The target is proline iminopeptidase from Pseudomonadota.

Target sequence: MADRDPLTFGIAQRHLDALRQVFARHATIDQVLIFGSRARGTARPGSDIDLAVVAPQMTDAEFSTLWNEIDALPILFKIDLLHWDRITNPALKDNALRDGRPLGSPAPLQTKTTEHS

Starting minibinder sequence: PPFPLSPRAYLRFEKLYRQVRSVGLTSADPAELRRRAEAIIRQKLNDPAYAELRPLLELILDQGVELIFRYYREYEPDQAYYEEERLRILAQ

Folding the sequences together gives this model.
């Protein structure tokens, strides 16, 4: 039971790893932020996974491909992806800025976290 | 609702609805929104995993892609059933 670890946002490690692997395949992604109740630590069972993808160079076609890759994962949670650089709704953007926490980075100097759950 | 959906088809329609909604949150131009939404939906027509949804998706494309939001709401009376199945699976 590692699902209470605040660094996992209440998401099983296998699901986090799958999400991170998909994001790592897209060199245009600068960062992925998780926001909403999981980032605030107020998530309930079944809470949405709200992700903002910071990728100024990503095209609409590549973003659609990313969405399809995430959708193909065997994850039953509701997952919302927002292309950060294309958000026009000011309230949504403010919420993601207020709550947003890094989901993970494909940075080469970060050793992968050794997980004991 | 226009068509009854199995729980698996409903979950796929919900994912598609969320993808189209995400486009609407990132575009102020209605013509661009329609074009991008149509492209997303047409891609799913060619996906065998979405075969059960094809009549619904063809109806949406014929009548206007904005109707995805209305048709998703028409499953609202059934949402408790689908959400119960989702929560049961997640509680394993």
């Amino acid at each position: 039971m590692a699902d209470r670890d605040p660094l996992t946002f209440g998401i099983a490690q296998r699901h986090l790893d799958a999400l991170r692997q998909v994001f790592a395949r897209h060199a245009t992604i600068d960062q992925v932020l998780i926001f909403g109740s999981r980032a605030r630590g107020t998530a309930r069972p079944g809470s949405d996974i709200d992700l903002a993808v910071v990728a100024p160079q990503m095209t609409d076609a590549e973003f659609s491909t990313l969405w399809n890759e995430i959708d193909a994962l065997p994850i039953l949670f509701k997952i919302d992806l927002l292309h950060w650089d294309r958000i026009t709704n000011p309230a949504l953007k403010d919420n993601a800025l207020r709550d947003g926490r890094p989901l993970g980075s494909p940075a080469p100097l970060q050793t992968k976290t050794t997980e004991h759950s | 609702p226009p068509f009854p959906l199995s729980p698996r088809a409903y979950l796929r329609f919900e994912k598609l609805y969320r993808q189209v909604r995400s486009v609407g949150l990132t575009s102020a131009d209605p013509a661009e929104l329609r074009r991008r939404a149509e492209a997303i939906i047409r891609q799913k027509l060619n996906d065998p995993a979405y075969a059960e949804l094809r009549p619904l998706l063809e109806l949406i494309l014929d009548q206007g892609v904005e109707l995805i939001f209305r048709y998703y709401r028409e499953y609202e009376p059934d949402q408790a059933y689908y959400e119960e199945e989702r929560l049961r699976i997640l509680a394993q």

All structures and binding effects here are computational predictions, with no experimental measurements behind them.

Under R21->E, Y50->R, L87->F and I89->Q, the binder's predicted binding was worse than the starting design's. R21 had formed a salt bridge with target D80, Y50 had hydrogen-bonded to target D71, and I89 had rested against target L76, while L87 had no regular partner. The variant could not be placed reliably. Putting glutamate opposite an aspartate was a plausible cause, though no swap was tested alone.

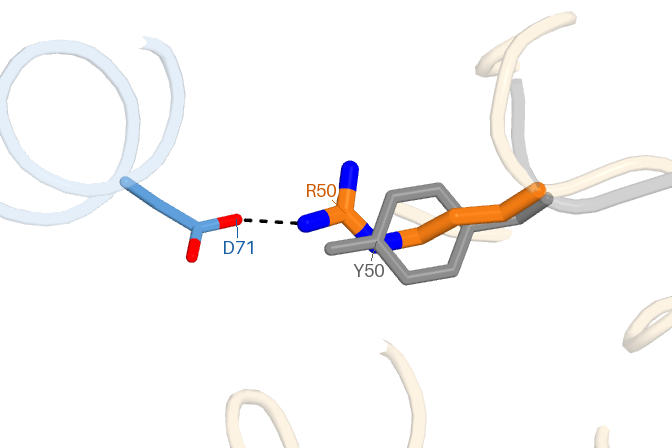
Y50->R near target D71, with the old side chain gray, the new one orange and target residues blue. These views use one predicted model apiece and draw its polar contacts as dashes; a bond that most other predictions lack is treated as absent in the text.

Following E14->A, K15->F, R18->Q and Q19->L, all in the binder's helix 1, predicted binding was reduced. On the target, E14 had paired with K78, K15 had hydrogen-bonded to the D71 backbone, R18 had bridged D48 and D80, and Q19 had lain against W67. No dependable complex emerged, perhaps because this face of the helix had lost so much of its charge.

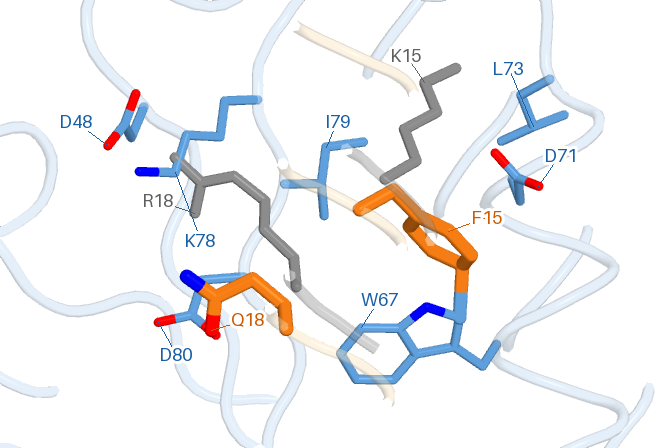
R18->Q and K15->F among target D48, W67, D71, K78 and D80.

For the variant with S27->T and L87->E, the verdict was a greatly improved binder in the prediction. Binder loop position 27 only grazed target T88 before and after, and position 87 in helix 4 had no lasting contact either way. The neighboring binder T26 gained contact with target I87, but this hardly explained so large a change. Both swaps were carried forward into the running best.

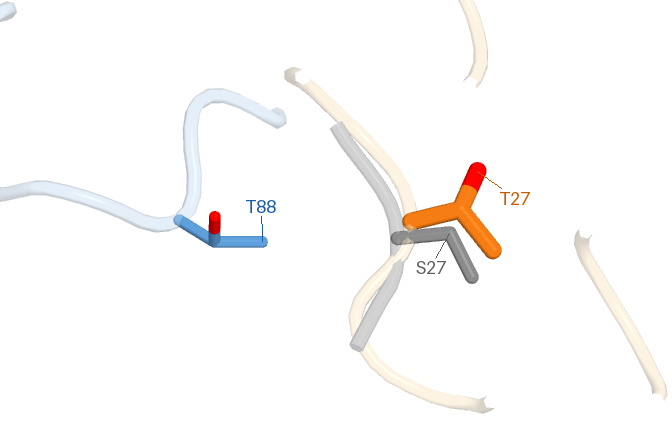
S27->T beside target T88.

Under S22->I and R36->H, modelled binding was far worse than for the running best. The binder's S22 had sat against target W67 while hydrogen-bonding to the backbone of target L81, and R36 in helix 2 had formed a salt bridge with target D60. The variant's placement was uncertain. Isoleucine has no hydroxyl and histidine is shorter than arginine and mostly neutral, so either swap could have removed an anchor.

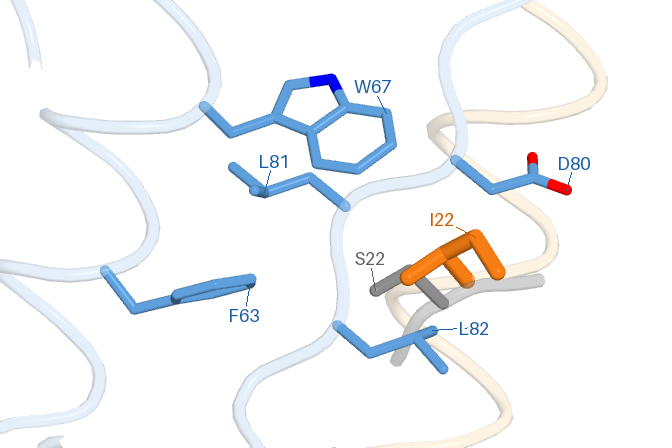
S22->I near target F63, W67, D80, L81 and L82.

Following Q43->E and D78->E, predicted binding was enhanced. The binder's Q43, in helix 2, had hydrogen-bonded to target N68, whereas E43 merely brushed it. Binder position 78 stayed clear of the target throughout. The contacts did not account for the gain, although glutamate generally suits a helix better than aspartate. This variant became the running best.

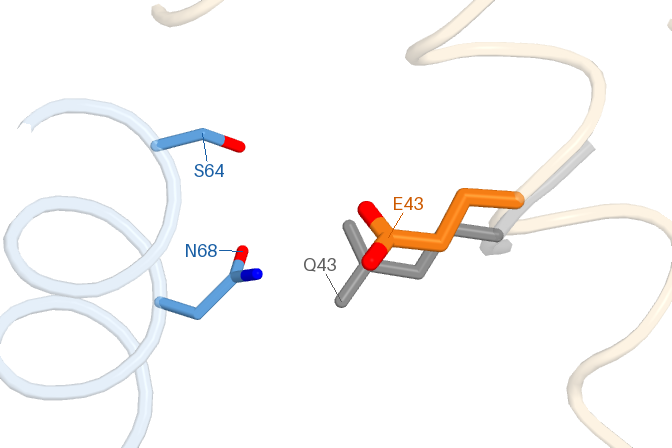
Q43->E near target S64 and N68.

With T26->N and R86->P in the binder, the computed verdict was a severely impaired design. T26 had nestled against target H83, R86 and I87, and the binder's own R86 had hydrogen-bonded to the backbone of target L76 and F77. No trustworthy pose was found. Proline cannot donate those bonds and may have distorted helix 4, while asparagine lacks threonine's methyl group.

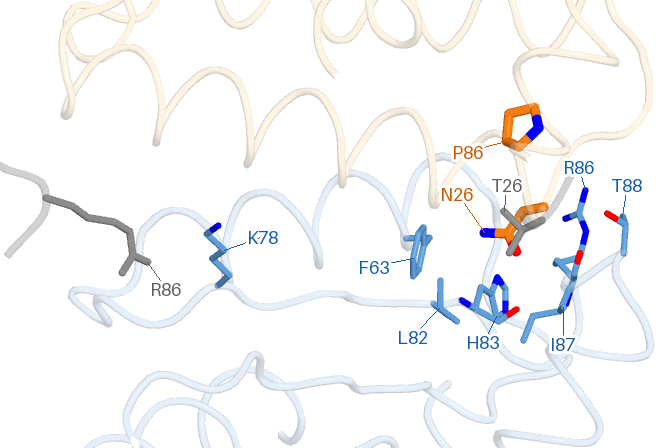
The binder's T26->N and R86->P with target K78, H83, R86 and I87.

Under L25->F and E87->D, predicted binding was much worse. Like leucine, the binder's F25 touched target L82 and L92 and kept the backbone hydrogen bonding to target T88. Binder position 87 lost only a faint contact with target L76. The contacts barely changed, so a poor fit of the larger ring was only a possibility.

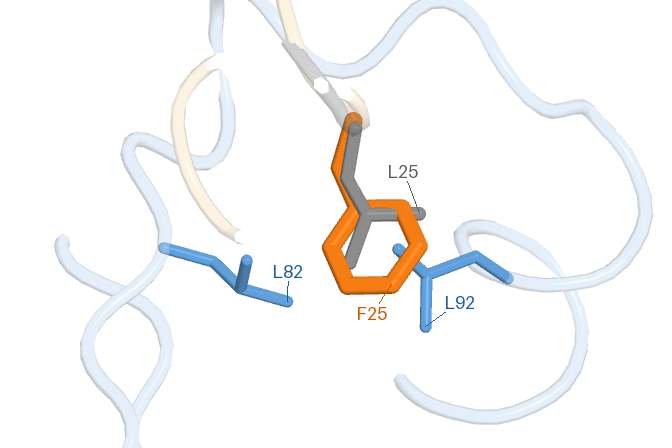
L25->F against target L82 and L92.

Following E43->P and E83->D, expected binding was sharply reduced. The binder's P43 lost the light touch on target N68, while D83 in helix 4 preserved the salt bridge to target K78. Proline lacks the backbone NH that a helix needs, so disruption of helix 2 seemed likelier to matter than the small change in contacts.

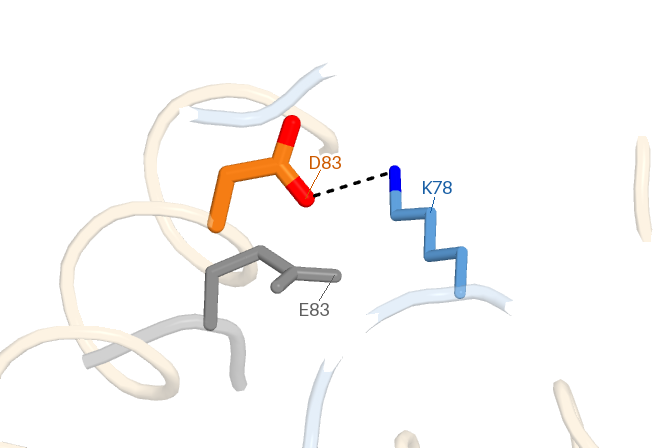
E83->D opposite target K78.

The variant combining L25->M, E43->D, Q79->L and L90->V was predicted to be an impaired binder. M25 retained leucine's contacts with target L82, L92 and T88. D43 and L79 still skimmed target N68 and K78, respectively, and V90 touched target I75 as well as L76. No lost interaction explained the decline.

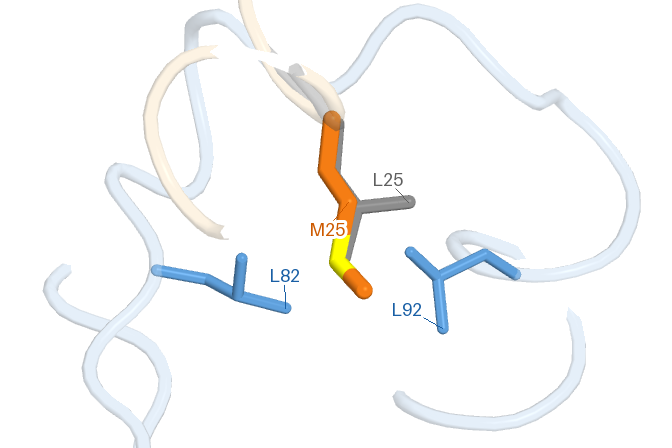
L25->M against target L82 and L92.

Under R21->Y, T27->N, R36->Y and E83->Q, computed binding was far worse. The binder's R21, R36 and E83 had formed salt bridges with target D80, D60 and K78, respectively, and T27 had lightly touched target R86 and T88. The model could not settle on a complex, probably because neutral side chains could not replace those charge pairs.

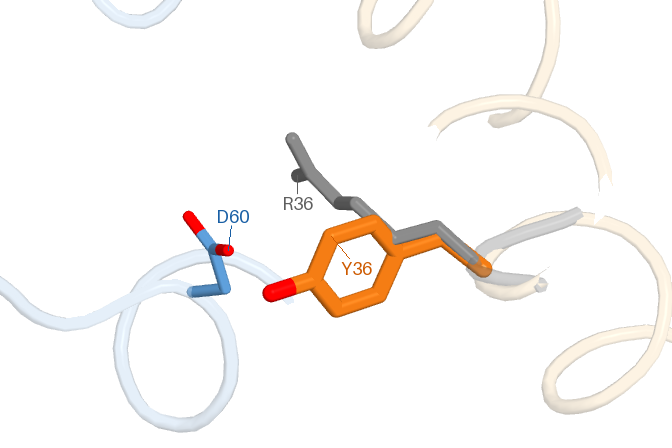
R36->Y near target D60, with the variant laid onto the earlier design's pose.

Following K15->Y and R18->V, predicted binding was greatly reduced. The binder's K15 had made a salt bridge and a backbone hydrogen bond with target D71. R18 had reached target D48 and D80 while lying against W67 and K78. No reliable arrangement remained, consistent with this acidic part of the target favoring long, positive side chains.

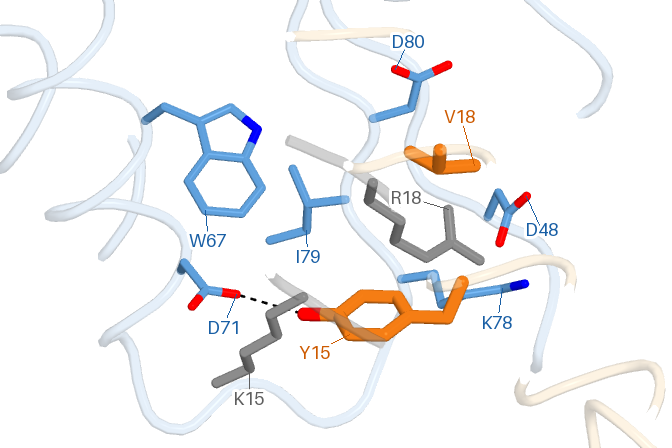
R18->V and K15->Y among target D48, W67, D71, K78 and D80.

For S22->D with A28->P, the modelled verdict was a badly impaired binder. S22 had fitted beside target W67 and bonded to the backbone of target L81, while A28 in the binder's loop had just reached target T88. The new pose was unresolved. Aspartate may have been unwelcome so near target D80, although the proline could also have reshaped the loop.

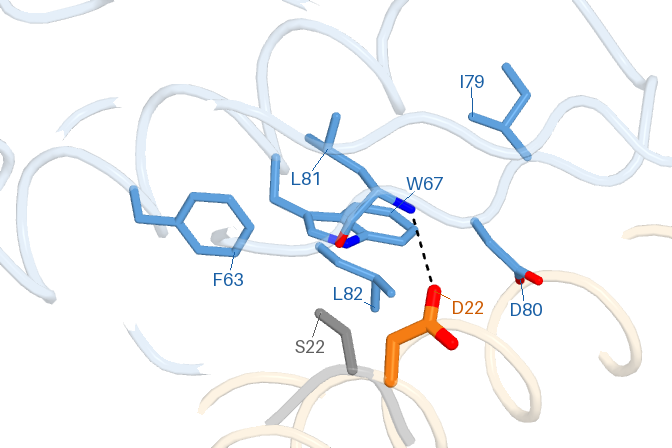
S22->D near target F63, W67, D80 and L81.

Under L25->F and Q79->L, expected binding was much worse. The binder's F25 again kept its contacts with target L82, L92 and T88, and L79 lost only a marginal touch on target K78. A second large drop with phenylalanine strengthened the suspicion that it fitted poorly, without isolating it as the cause.

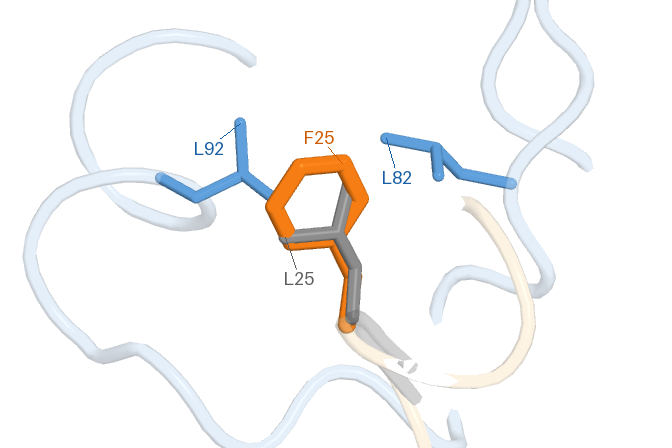
L25->F beside target L82 and L92.

Following R36->Y and E83->R, modelled binding was steeply reduced. The binder's R36 had paired with target D60, and E83 with target K78. The variant had no credible placement. Tyrosine removed one charge pair and arginine set a positive charge opposite a lysine, so both were plausible contributors.

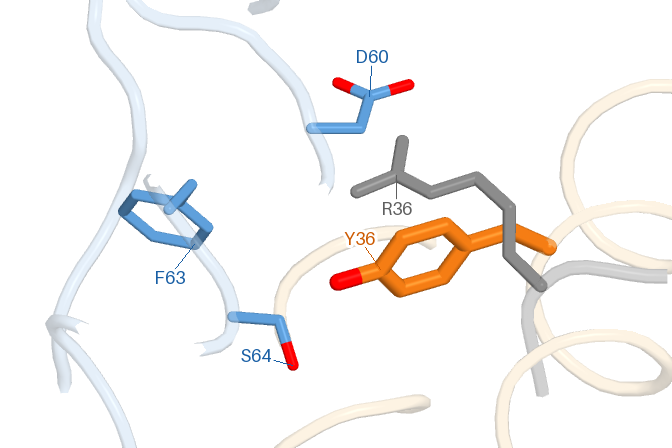
R36->Y near target D60, F63 and S64.

The K15->W and E43->P variant was predicted to be a far poorer binder. W15 lay against target I70, D71 and I79, but gave up lysine's salt bridge and hydrogen bond to D71. P43 lost touch with target N68, and the binder's Y50 regained its hydrogen bond to target D71. These new contacts apparently could not offset the lost charge, the proline in helix 2, or both.

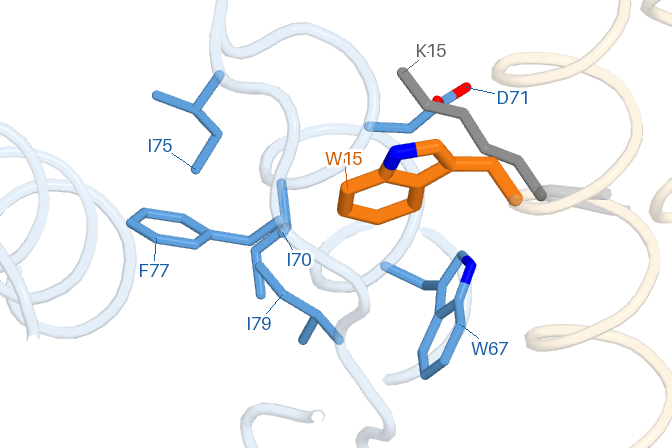
K15->W among target W67, I70, D71 and I79.

Under L25->V and Y72->Q, predicted binding was far worse. The shorter V25 kept target L92 and the backbone bonding to T88, but no longer reached target L82. Binder position 72 had no persistent contact in either form, and the binder's R36 came close to the like-charged target R86. Together with the phenylalanine and methionine variants, this suggested that leucine's particular shape suited the hydrophobic site.

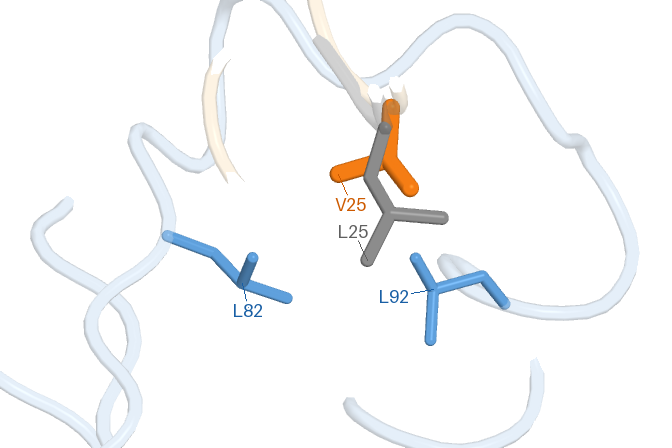
L25->V near target L82 and L92.

Following E14->D and E43->P, computed binding was strongly reduced. The binder's shorter D14 still touched target K78 but lost the salt bridge. P43 again left target N68, and binder Y50 again bonded to target D71. Every variant with P43 had fallen sharply, which made the proline the stronger suspect.

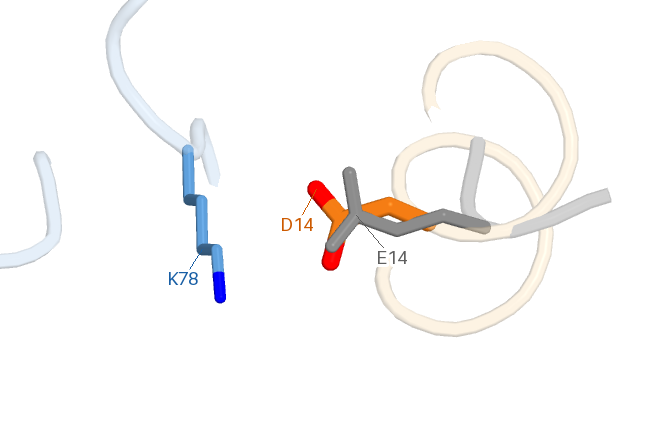
E14->D beside target K78.

For R18->K with T26->Q, the predicted verdict was a heavily impaired binder. R18 had spanned target D48 and D80, and T26 had tucked against target H83, R86 and I87. No pose could be trusted. Lysine keeps the charge but lacks arginine's broad guanidinium group, so it may have failed to serve both aspartates. The longer glutamine may equally have fitted poorly.

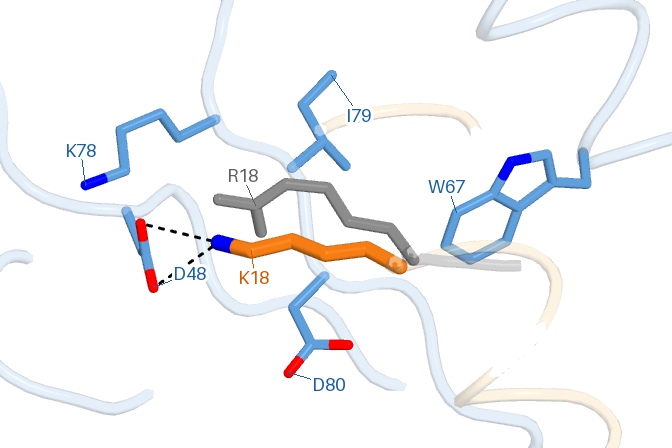
R18->K among target D48, W67, K78 and D80.

Under Q19->R, E38->R, I40->V and Q79->M, predicted binding was better. R19 kept glutamine's contact with target W67 and added hydrogen bonds to target S64 and N68. Binder positions 38 and 40 remained out of contact, and M79 lost a faint touch on target K78. Elsewhere, the binder's E87 gained a salt bridge with target R44 and contact with P45, and binder I89 met target L76. Meanwhile, binder E14 lost its salt bridge to target K78 and R18 left target W67. Arginine's reach at position 19 was an attractive explanation, but it was not isolated. All four swaps were kept.

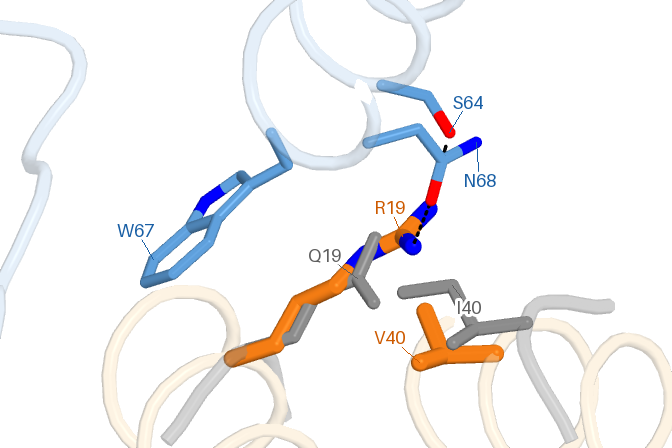
Q19->R and I40->V with target S64, W67 and N68.

That variant was the best overall, carrying S27->T, L87->E, Q43->E, D78->E, Q19->R, E38->R, I40->V and Q79->M. It was predicted to bind far better than the starting design, with a confidently modelled interface.

Final sequence: PPFPLSPRAYLRFEKLYRRVRSVGLTTADPAELRRRARAVIREKLNDPAYAELRPLLELILDQGVELIFRYYREYEPEMAYYEEERERILAQ

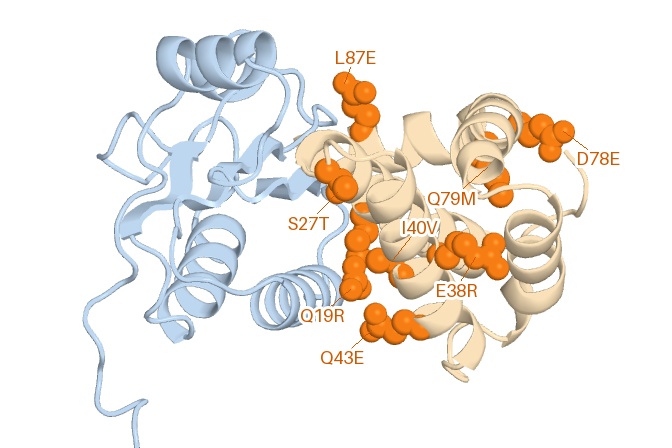
The whole final complex, with the target pale blue, the binder pale orange and side chains that differ from the start as orange spheres.

Because swaps always came in groups, preferences at single positions remained inferences. In the binder's helix 1, the predictions favored positive side chains facing the target's aspartates: K15 at D71, R18 at D48 and D80, and R21 at D80. They also favored a long hydrogen-bond donor, R19, reaching target S64 and N68. Further along, they favored a small hydroxyl, S22, by target W67 and L81, leucine at 25 against target L82 and L92, and a compact T26 against target R86 and I87.

In helix 2, the favored design placed R36 opposite target D60, with polar E43 and K44 bonding to target N68. In helix 4, it paired acidic E83 and E87 with target K78 and R44, used the binder's R86 to bond to the target's L76 backbone, and set hydrophobic I89 and L90 against target L76. The predictions disfavored variants that removed or reversed the central charge pairs, put proline into a helix, replaced serine at 22, or changed the size or shape of the side chain at 25.